The target was a tetratricopeptide repeat protein from Actinomycetes, possibly a single domain of a longer chain. Tetratricopeptide repeats are pairs of antiparallel helices that stack side by side and commonly serve as surfaces for binding other proteins.

Target sequence: MQEYERAVLFYEARDYAGAARILRPLVDAEPRKLGTRLLLARAYYHSAQLGRAEAELRAVLEQDPAEAYAHLVLGRTLERQNRPVEAIRHLRLAEAMTGGGARE

The site lay mostly on helices and mixed two kinds of surface. Tyr4, Val8, Tyr11, Leu39, Tyr45 and Val73 of the target offered aromatic and aliphatic contacts, while Glu5, Glu12, Glu67, Glu104, Lys33, Arg42 and Arg76 placed charges of both signs around them. The binder was a nanobody, a single antibody domain that binds mainly through three loops, CDR1 to CDR3.

Starting nanobody sequence: QVQLVESGGGLVQPGGSLRLSCAASGFLLRYAYNSWVRQAPGEGFEWVSSINMDSDTYDGDSAKGRFTTSRDDAKNTLYLQMSNLQPEDTGVYYCATKPFPLLGPVIKSWGQGTQVTVSS

Modelled complex:
Amino acid sequence: MQEYERAVLFYEARDYAGAARILRPLVDAEPRKLGTRLLLARAYYHSAQLGRAEAELRAVLEQDPAEAYAHLVLGRTLERQNRPVEAIRHLRLAEAMTGGGARE
Amino acid sequence: QVQLVESGGGLVQPGGSLRLSCAASGFLLRYAYNSWVRQAPGEGFEWVSSINMDSDTYDGDSAKGRFTTSRDDAKNTLYLQMSNLQPEDTGVYYCATKPFPLLGPVIKSWGQGTQVTVSS
């Protein structure tokens, strides 16, 4: 079983910290794979590792500033960190980029 | 609502080729882990292949060297290109997806399947 597939199983089982532990080395080995990095950020978000989630999402946006889902997740991460002024910029960008369709 | 519709199955001779499609609606395949699975008559489900958000593919033993999974994000459609088909490839082929919503539970969704029959 590939390590990526194992991380998906942990995430599905809601073991988000476990998924993040599997994903971290995968992201480190291939840092330009934005999909894997985005999954890692979501695992950090759901396991309340909000500073780590923010760092990964900003790394996604450095490579692809138009990634609507990264703006959405970053906005939600910033809300949980009690940073609503900054959060709303990202949430509005996500909405504008998708016409409201990126609501996950 | 999440919906998956498979198509492209049919009757082919051994050695033939088919391209299966899975059109998704209600979510974006780009942000999900997507798989092809199949079921032969009287058997359990067999994992065929998967594709992640980065378009990396993960193939089961039956798929290696013969089947290629791909995704068209603009059409929100998953494909399975099958070649050199043999009678043991006969079965119903399903696309199965695991969207990862930010605030909700993981949604597991399966299509209705498309029949592939390989016989002379």
């Amino acid at each position: 079983m590939q390590e990526y597939e194992r991380a998906v199983l942990f995430y599905e089982a809601r073991d988000y910290a476990g998924a993040a532990r599997i994903l971290r080395p995968l992201v480190d080995a291939e840092p330009r794979k934005l999909g894997t990095r985005l999954l890692l950020a979501r695992a950090y978000y759901h396991s309340a590792q909000l500073g780590r989630a923010e760092a990964e999402l900003r790394a996604v946006l450095e490579q692809d500033p138009a990634e609507a889902y990264a703006h959405l997740v970053l906005g939600r991460t910033l809300e949980r960190q009690n940073r609503p002024v900054e959060a709303i910029r990202h949430l509005r960008l996500a909405e504008a980029m998708t016409g409201g369709g990126a609501r996950e | 609502q999440v919906q998956l519709v498979e198509s492209g199955g049919g009757l082919v001779q051994p050695g033939g080729s088919l391209r299966l499609s899975c059109a998704a609606s209600g979510f974006l395949l780009r942000y999900a882990y997507n798989s092809w699975v199949r079921q032969a008559p009287g058997e359990g489900f067999e994992w065929v292949s998967s594709i992640n958000m980065d378009s990396d593919t993960y193939d089961g033993d039956s798929a290696k060297g013969r089947f290629t999974t791909s995704r068209d994000d603009a059409k929100n459609t998953l494909y399975l290109q099958m070649s050199n088909l043999q009678p043991e490839d006969t079965g119903v082929y399903y696309c199965a997806t695991k969207p990862f919503p930010l605030l909700g539970p993981v949604i597991k969704s399966w299509g209705q399947g498309t029949q592939v029959t390989v016989s002379s």

Residues were numbered sequentially along each chain, not by an antibody scheme. The structures and the outcomes below were all computed, not measured; they are likely but unverified predictions of a structural model. Each variant was compared with the baseline, the most favorable design found up to that point.

The first variant was Y33W/N52S, with one change in CDR1 and one in CDR2. It was strongly disfavored by the calculation, and the baseline stayed as it was. In the baseline, binder Tyr33 lay against target Tyr4 and Val8 and hydrogen-bonded to Glu5; Trp33 touched all three residues but lost the hydrogen bond. Ser52 still met Tyr4, as Asn52 had. The lost polar contact may have contributed, though such modest shifts hardly account for so large a drop.

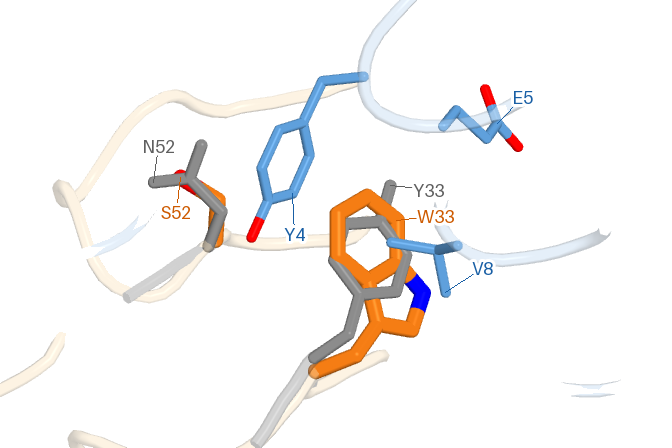
Y33W/N52S beside target residues Tyr4, Glu5 and Val8, with the old side chains in gray, the new ones in orange and the target's residues in blue. Dashes in these pictures mark polar contacts in a single prediction; only those that persist from model to model count as bonds in the text.

D56V/Y58V changed two CDR2 residues. This variant was predicted to bind much more weakly, so neither change was kept. Binder Asp56 had formed a salt bridge with target Lys33, and Tyr58 had lain against Gln2, Tyr4 and Glu5. The model gave no dependable placement for the variant. Valine has neither a charge to pair with lysine nor an aromatic ring, which probably hurt, but the two losses could not be separated.

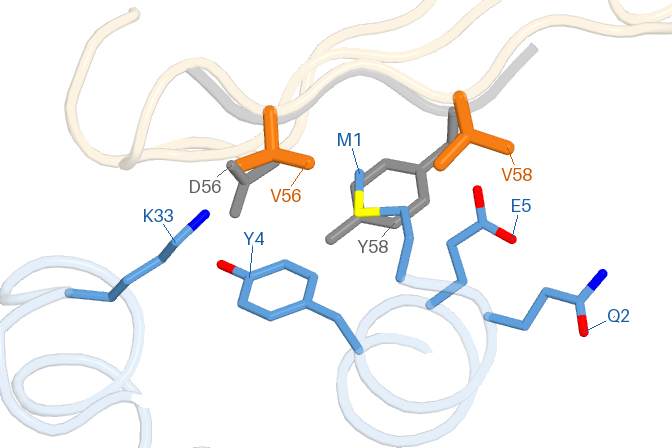
D56V/Y58V near target residues Gln2, Tyr4, Glu5 and Lys33.

The next variant, D54R/Y58F/F100V, combined two CDR2 changes with one in CDR3. It was predicted to destabilize the complex severely, and the baseline was retained. Binder Asp54 had been a hub: its side chain hydrogen-bonded to the backbone of target Leu34, Gly35 and Thr36 and to the Thr36 side chain, and it sat against Lys33. Phe100 had covered Val8, Tyr11 and Arg42. An arginine beside Lys33 would bring like charges together, a plausible part of the loss, although the model did not settle on a binding arrangement and the three changes were not tested apart.

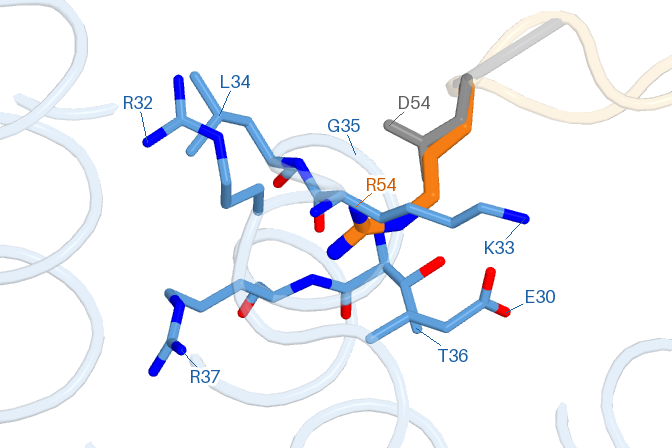
D54R, laid onto the earlier design's pose, near target residues Lys33, Leu34, Gly35 and Thr36.

In D54G/L103M, the same CDR2 aspartate was replaced together with a CDR3 leucine. The calculation strongly disfavored the pair, which was not carried forward. Glycine has no side chain with which to replace the hydrogen bonds of Asp54, a likely contributor. Leu103 had made only one contact, with target Tyr45, and methionine is also apolar; still, the pairing left its share unknown, and the variant had no reliable predicted interface to inspect.

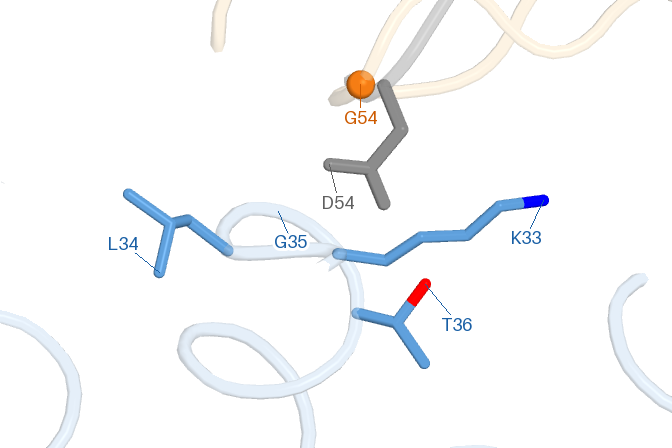
D54G, laid onto the earlier design's pose, near target residues Lys33, Leu34, Gly35 and Thr36.

Y31K/M53Y/L102W changed one residue in each CDR. It was predicted to bind far more weakly, and the baseline was unchanged. Binder Tyr31 had touched target Leu38, Glu67 and Tyr69, with a hydrogen bond to Glu67; Met53 had rested on Gly35 and Leu39; Leu102 had filled a space among Tyr45, Val73, Arg76 and Glu104. Tryptophan is much larger than leucine and may have been hard to fit there, but without a trustworthy pose, and with three changes at once, this remained a guess.

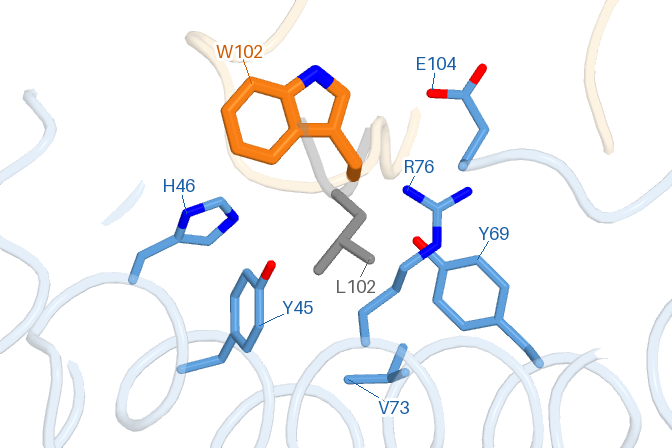
L102W, laid onto the earlier design's pose, near target residues Tyr45, His46, Val73, Arg76 and Glu104.

With M53R/L102K, two apolar side chains became positively charged. The complex was predicted to be greatly destabilized, and both changes were dropped. Met53 had met target Gly35 and Leu39, and Leu102 had met Tyr45 and Val73 as well as the charged Arg76 and Glu104. Putting charge where apolar contacts had been was probably unfavorable, yet the model offered no firm placement from which to judge either residue.

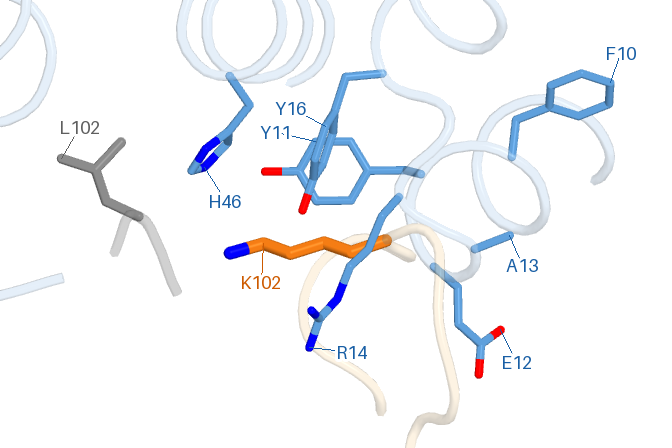
L102K, laid onto the earlier design's pose, near target residues Tyr11, Glu12, Arg14, Tyr16 and His46.

D54E/Y58K/L102F returned to three positions already described. It too was strongly disfavored by the calculation, leaving the baseline in place. Glutamate keeps the negative charge of Asp54 but is longer, which may have upset the close hydrogen bonding to target residues 34 to 36. Y58K removed an aromatic ring from beside Tyr4, and L102F added bulk near Tyr45. No new interface was predicted with any certainty, so the blame could not be divided.

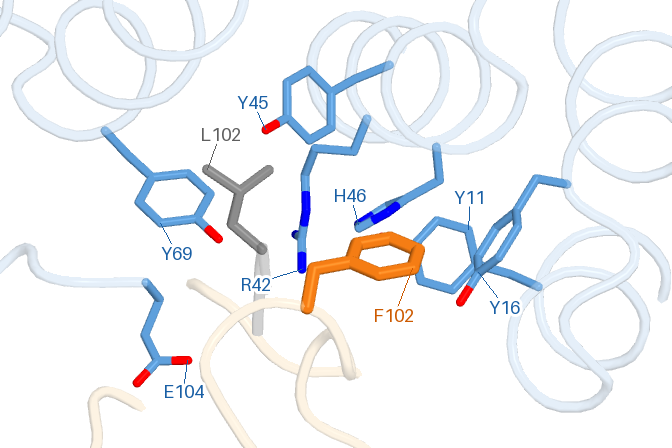
L102F, laid onto the earlier design's pose, near target residues Tyr45, His46, Tyr69 and Glu104.

Y31S/Y58K replaced a tyrosine in CDR1 and another in CDR2. The variant was predicted to bind much more weakly and was set aside. Tyr31 had contacted target Leu38, Glu67 and Tyr69, while Tyr58 had covered Gln2, Tyr4 and Glu5. Both changes took away aromatic surface, which probably mattered, but the model could not place the variant with confidence or show which loss weighed more.

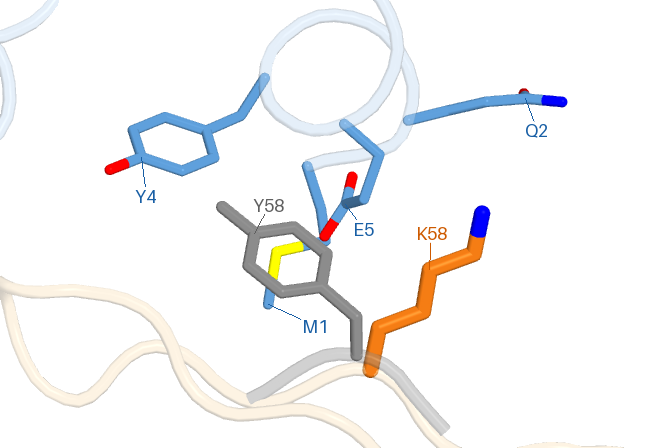
Y58K near target residues Gln2, Tyr4 and Glu5.

R30Y/D54S altered a charged residue in CDR1 and another in CDR2. A large destabilization of the complex was predicted, and the baseline held. Arg30 had formed a salt bridge with target Glu67, and Asp54 had made its cluster of hydrogen bonds near Lys33. Serine is polar but uncharged, so it could not have kept the attraction to Lys33, one likely cost. The variant's own contacts were too uncertain to read.

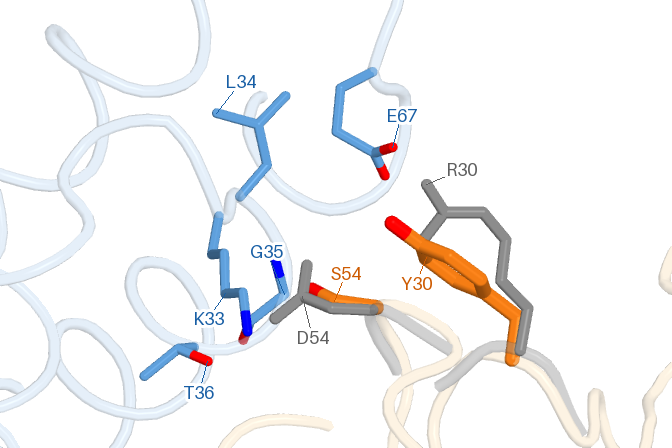
R30Y/D54S, laid onto the earlier design's pose, near target residues Lys33, Leu34, Gly35, Thr36 and Glu67.

P101D/L102V changed neighboring residues in CDR3. It was disfavored by the calculation, by a plain margin, and was not kept. Asp101 gained a salt bridge with target Arg42 and a hydrogen bond to Tyr11, but gave up the contact Pro101 had made with Glu104. Val102 kept Tyr45, Val73 and its backbone hydrogen bond to His46 while losing Arg76 and Glu104. Nearby, Phe100 lost its backbone hydrogen bond to Arg42, and Val106 lost Tyr11 and Glu12. The new charge pair apparently did not repay these losses.

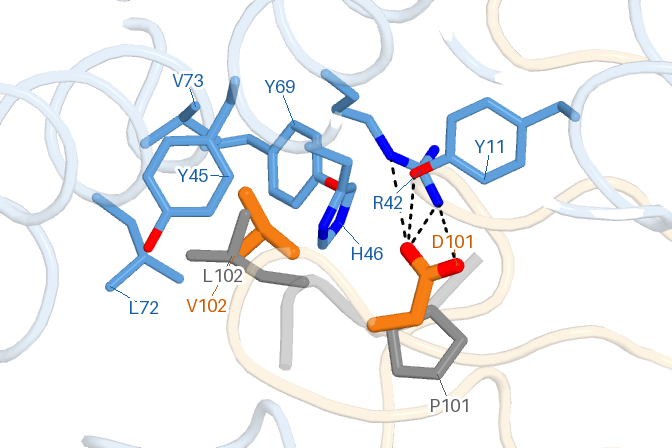
P101D/L102V near target residues Tyr11, Arg42, Tyr45, His46 and Val73.

The variant M53Y/K98H combined a CDR2 change with one in CDR3. It was predicted to bind about as tightly as the baseline, which therefore stood. Tyr53 touched target Leu34, Gly35 and Leu38 and hydrogen-bonded to Glu67, whereas Met53 had met Gly35 and Leu39. His98 kept contact with Glu12 through a hydrogen bond in place of the lysine's salt bridge. Arg30 lost its salt bridge with Glu67, and Asp54 lost its Thr36 side-chain bond. Gains and losses seem to have roughly balanced.

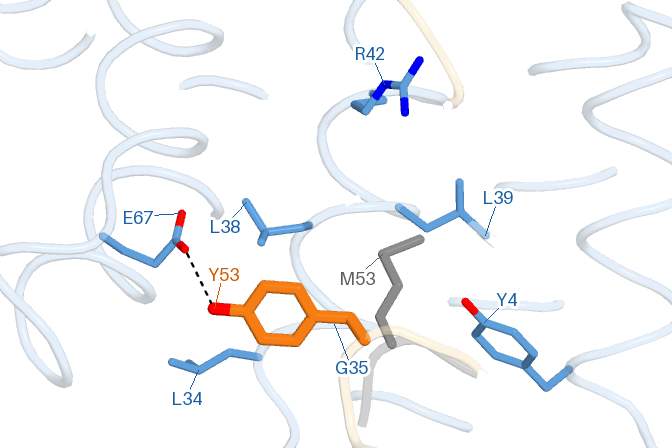
M53Y near target residues Leu34, Gly35, Leu38, Leu39 and Glu67.

K98N/V106P made two changes in CDR3. It was favored by the calculation, and both changes entered the baseline. Lys98 had paired with target Glu12; Asn98 made no steady contact. Pro106 touched Glu12 and Arg14, where Val106 had touched Tyr11 and Glu12, and Leu102 gained Leu72. The loss of the lysine was perhaps tolerable because binder Lys108 also formed a salt bridge with Glu12. Which change brought the gain was not resolved.

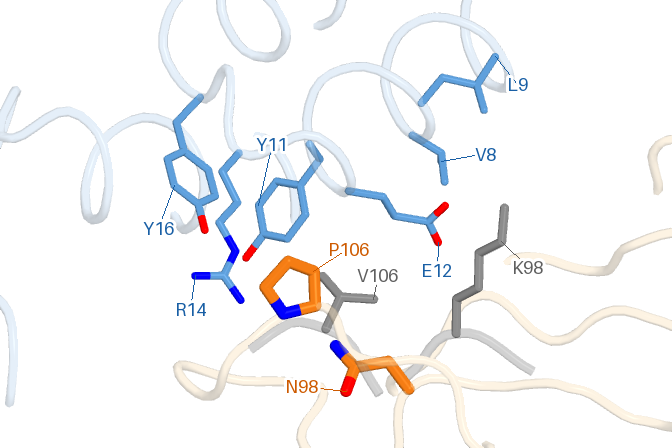
K98N/V106P near target residues Tyr11, Glu12 and Arg14.

S55G/N98L/P99Q, with one change in CDR2 and two in CDR3, was applied to that new baseline. It was predicted to bind more tightly, and all three changes were carried forward. Residues 55 and 99 had no steady contact with the target before or after. Leu98, by contrast, lay against target Glu12, where Asn98 had touched nothing, and Leu102 gained a backbone-to-backbone hydrogen bond with Glu104. Pro106 lost Arg14. The added contact of Leu98 may have helped, but the effects of the other two changes could not be seen in the contacts.

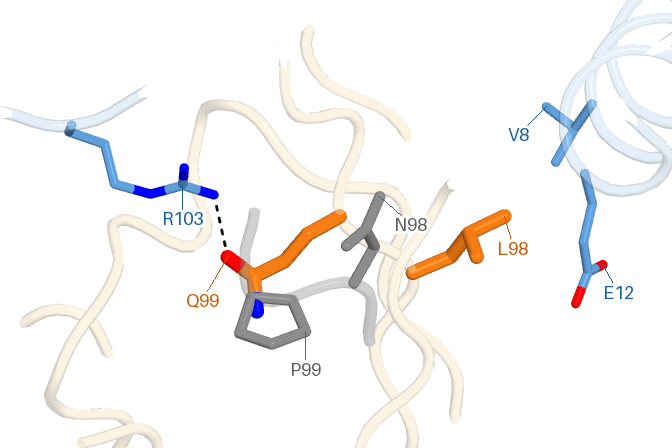
N98L/P99Q near target residues Val8, Glu12 and Arg103.

P101F/L102V revisited the CDR3 pair at 101 and 102. The calculation favored it, and it became the baseline. Phe101 kept the backbone hydrogen bond to target His46 that Pro101 had made and added contacts with Arg103 and Glu104. Val102 held Tyr45, Val73, Arg76 and the backbone bond to Glu104, and its side chain now reached Glu104 too. Larger surface at 101 probably contributed. Valine at 102 had also been present in the disfavored P101D/L102V, so its effect appeared to depend on its surroundings.

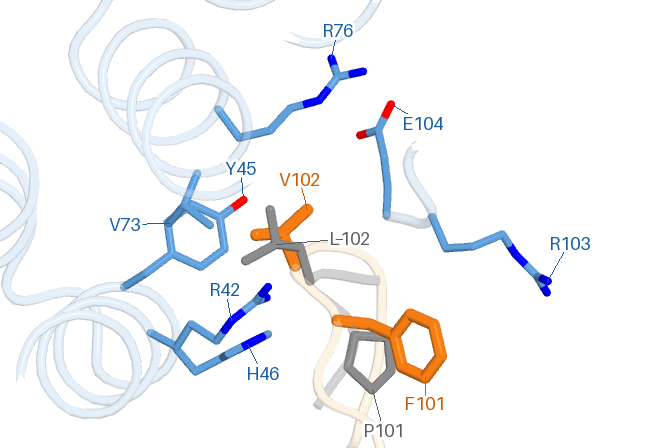
P101F/L102V near target residues Tyr45, His46, Val73, Arg76, Arg103 and Glu104.

Y33N/D56W paired a CDR1 change with a CDR2 change. It was predicted to bind much more weakly, and the baseline was kept. Asn33 retained contact with target Val8 but lost Tyr4, which Tyr33 had also covered. Trp56 lay against Glu30 and Lys33 but could not maintain the salt bridge Asp56 had made with Lys33. Loss of aromatic surface at 33 and of charge at 56 are both reasonable explanations, and they were not separated.

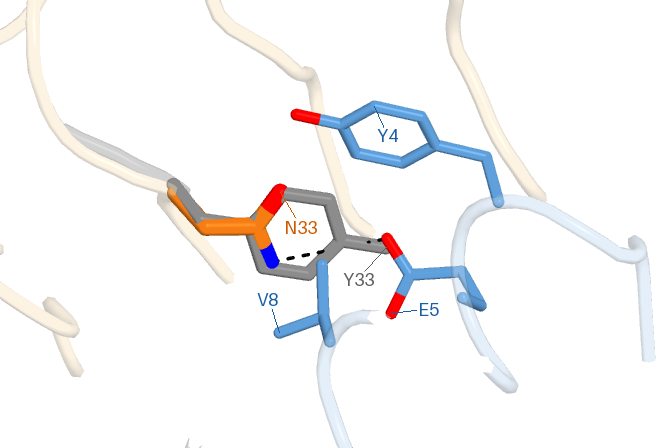
Y33N near target residues Tyr4, Glu5 and Val8.

L98R/P106I changed two CDR3 positions altered earlier. The complex was predicted to be strongly destabilized, and neither change was retained. Arg98 formed a salt bridge with target Glu12, and Ile106 touched both Tyr11 and Glu12, where Pro106 had met only Tyr11. Elsewhere, Phe101 lost its backbone hydrogen bond to His46 and Pro105 lost Arg14. With Lys108 already paired to Glu12, a second positive charge may have added little; the contacts, several of them gains, did not explain the size of the loss.

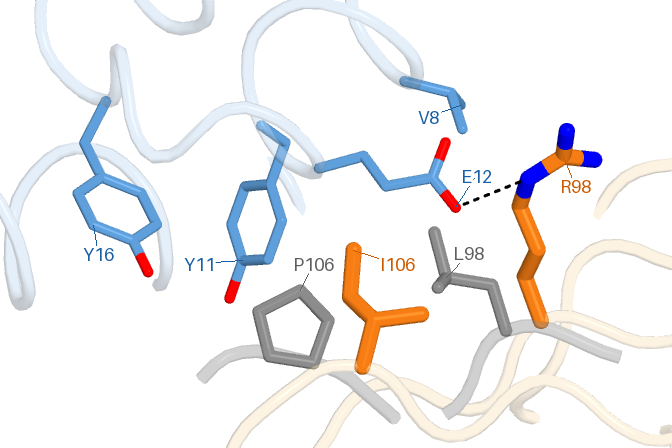
L98R/P106I near target residues Val8, Tyr11 and Glu12.

D56W/Y58S/F101Y joined two CDR2 changes to one in CDR3. It was strongly disfavored by the calculation, so the baseline remained. Trp56 again touched target Glu30 and Lys33 without a salt bridge. Ser58 contacted and hydrogen-bonded to Glu5 but lost Tyr4. Tyr101 met Arg42, Tyr69 and Arg103, giving up Glu104 and the backbone bond to His46, while Val102 and Leu103 also lost contacts with Glu104. The missing charge at 56 was one probable cost among several that could not be ranked.

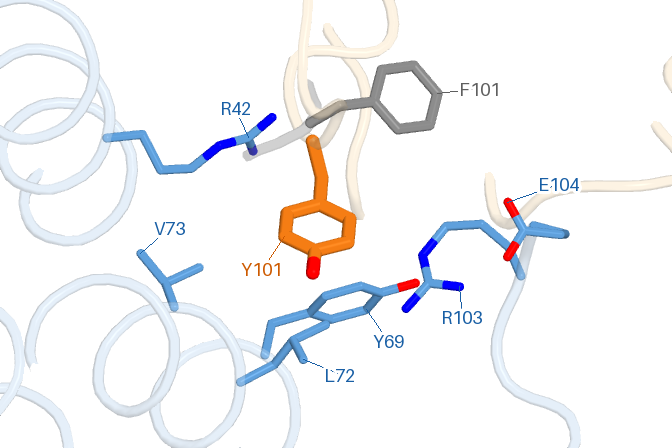
F101Y near target residues Arg42, Tyr69, Arg103 and Glu104.

The best design overall was therefore the one reached with P101F/L102V. Relative to the start it carried S55G, K98L, P99Q, P101F, L102V and V106P, and it was predicted to bind far more tightly than the starting nanobody.

Final nanobody sequence: QVQLVESGGGLVQPGGSLRLSCAASGFLLRYAYNSWVRQAPGEGFEWVSSINMDGDTYDGDSAKGRFTTSRDDAKNTLYLQMSNLQPEDTGVYYCATLQFFVLGPPIKSWGQGTQVTVSS

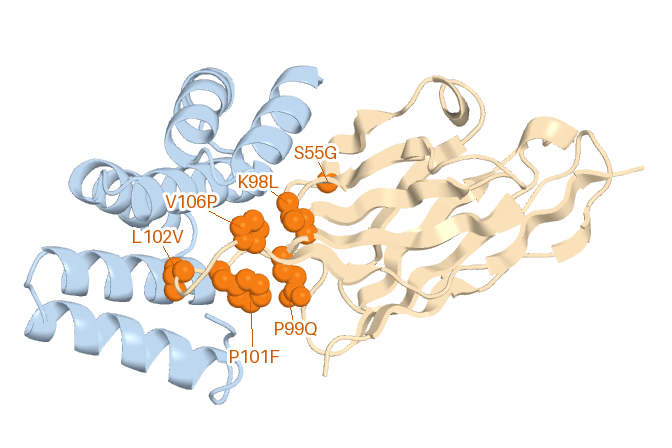
The whole final complex, with the target in pale blue, the binder in pale orange and the side chains that differ from the start as orange spheres.

Taken together, the predictions favored a binder that met this target with an acidic and aromatic CDR2 and a largely apolar CDR3. At position 54 they favored aspartate, whose side chain bonded to target residues 34 to 36 beside Lys33; arginine, glycine, glutamate and serine all appeared only in strongly disfavored variants. Aspartate at 56, paired with Lys33, likewise outlasted valine and tryptophan. Tyrosines at 31, 33 and 58 supplied aromatic surface near Glu67 and Tyr69, Tyr4 and Val8, and Tyr4 respectively, and no replacement of them was favored. Because every one of these changes was made alongside others, the evidence for each position is suggestive, not isolated.

In CDR3, the predictions favored leucine at 98 against Glu12, with Lys108 supplying the positive charge, and proline at 106. They also favored phenylalanine at 101 near Arg103 and Glu104, together with a compact valine at 102 among Tyr45, Val73 and Arg76. Position 53 looked more permissive, since tyrosine there was roughly neutral when paired with K98H. The predictions gave reason to avoid losing the acids that face Lys33, trading the tyrosines for small or charged residues, and placing lysine or bulky aromatic side chains at 102. They also cautioned against counting a new salt bridge as a gain in itself: Asp101 and Arg98 each formed one, yet the variants that carried them were disfavored.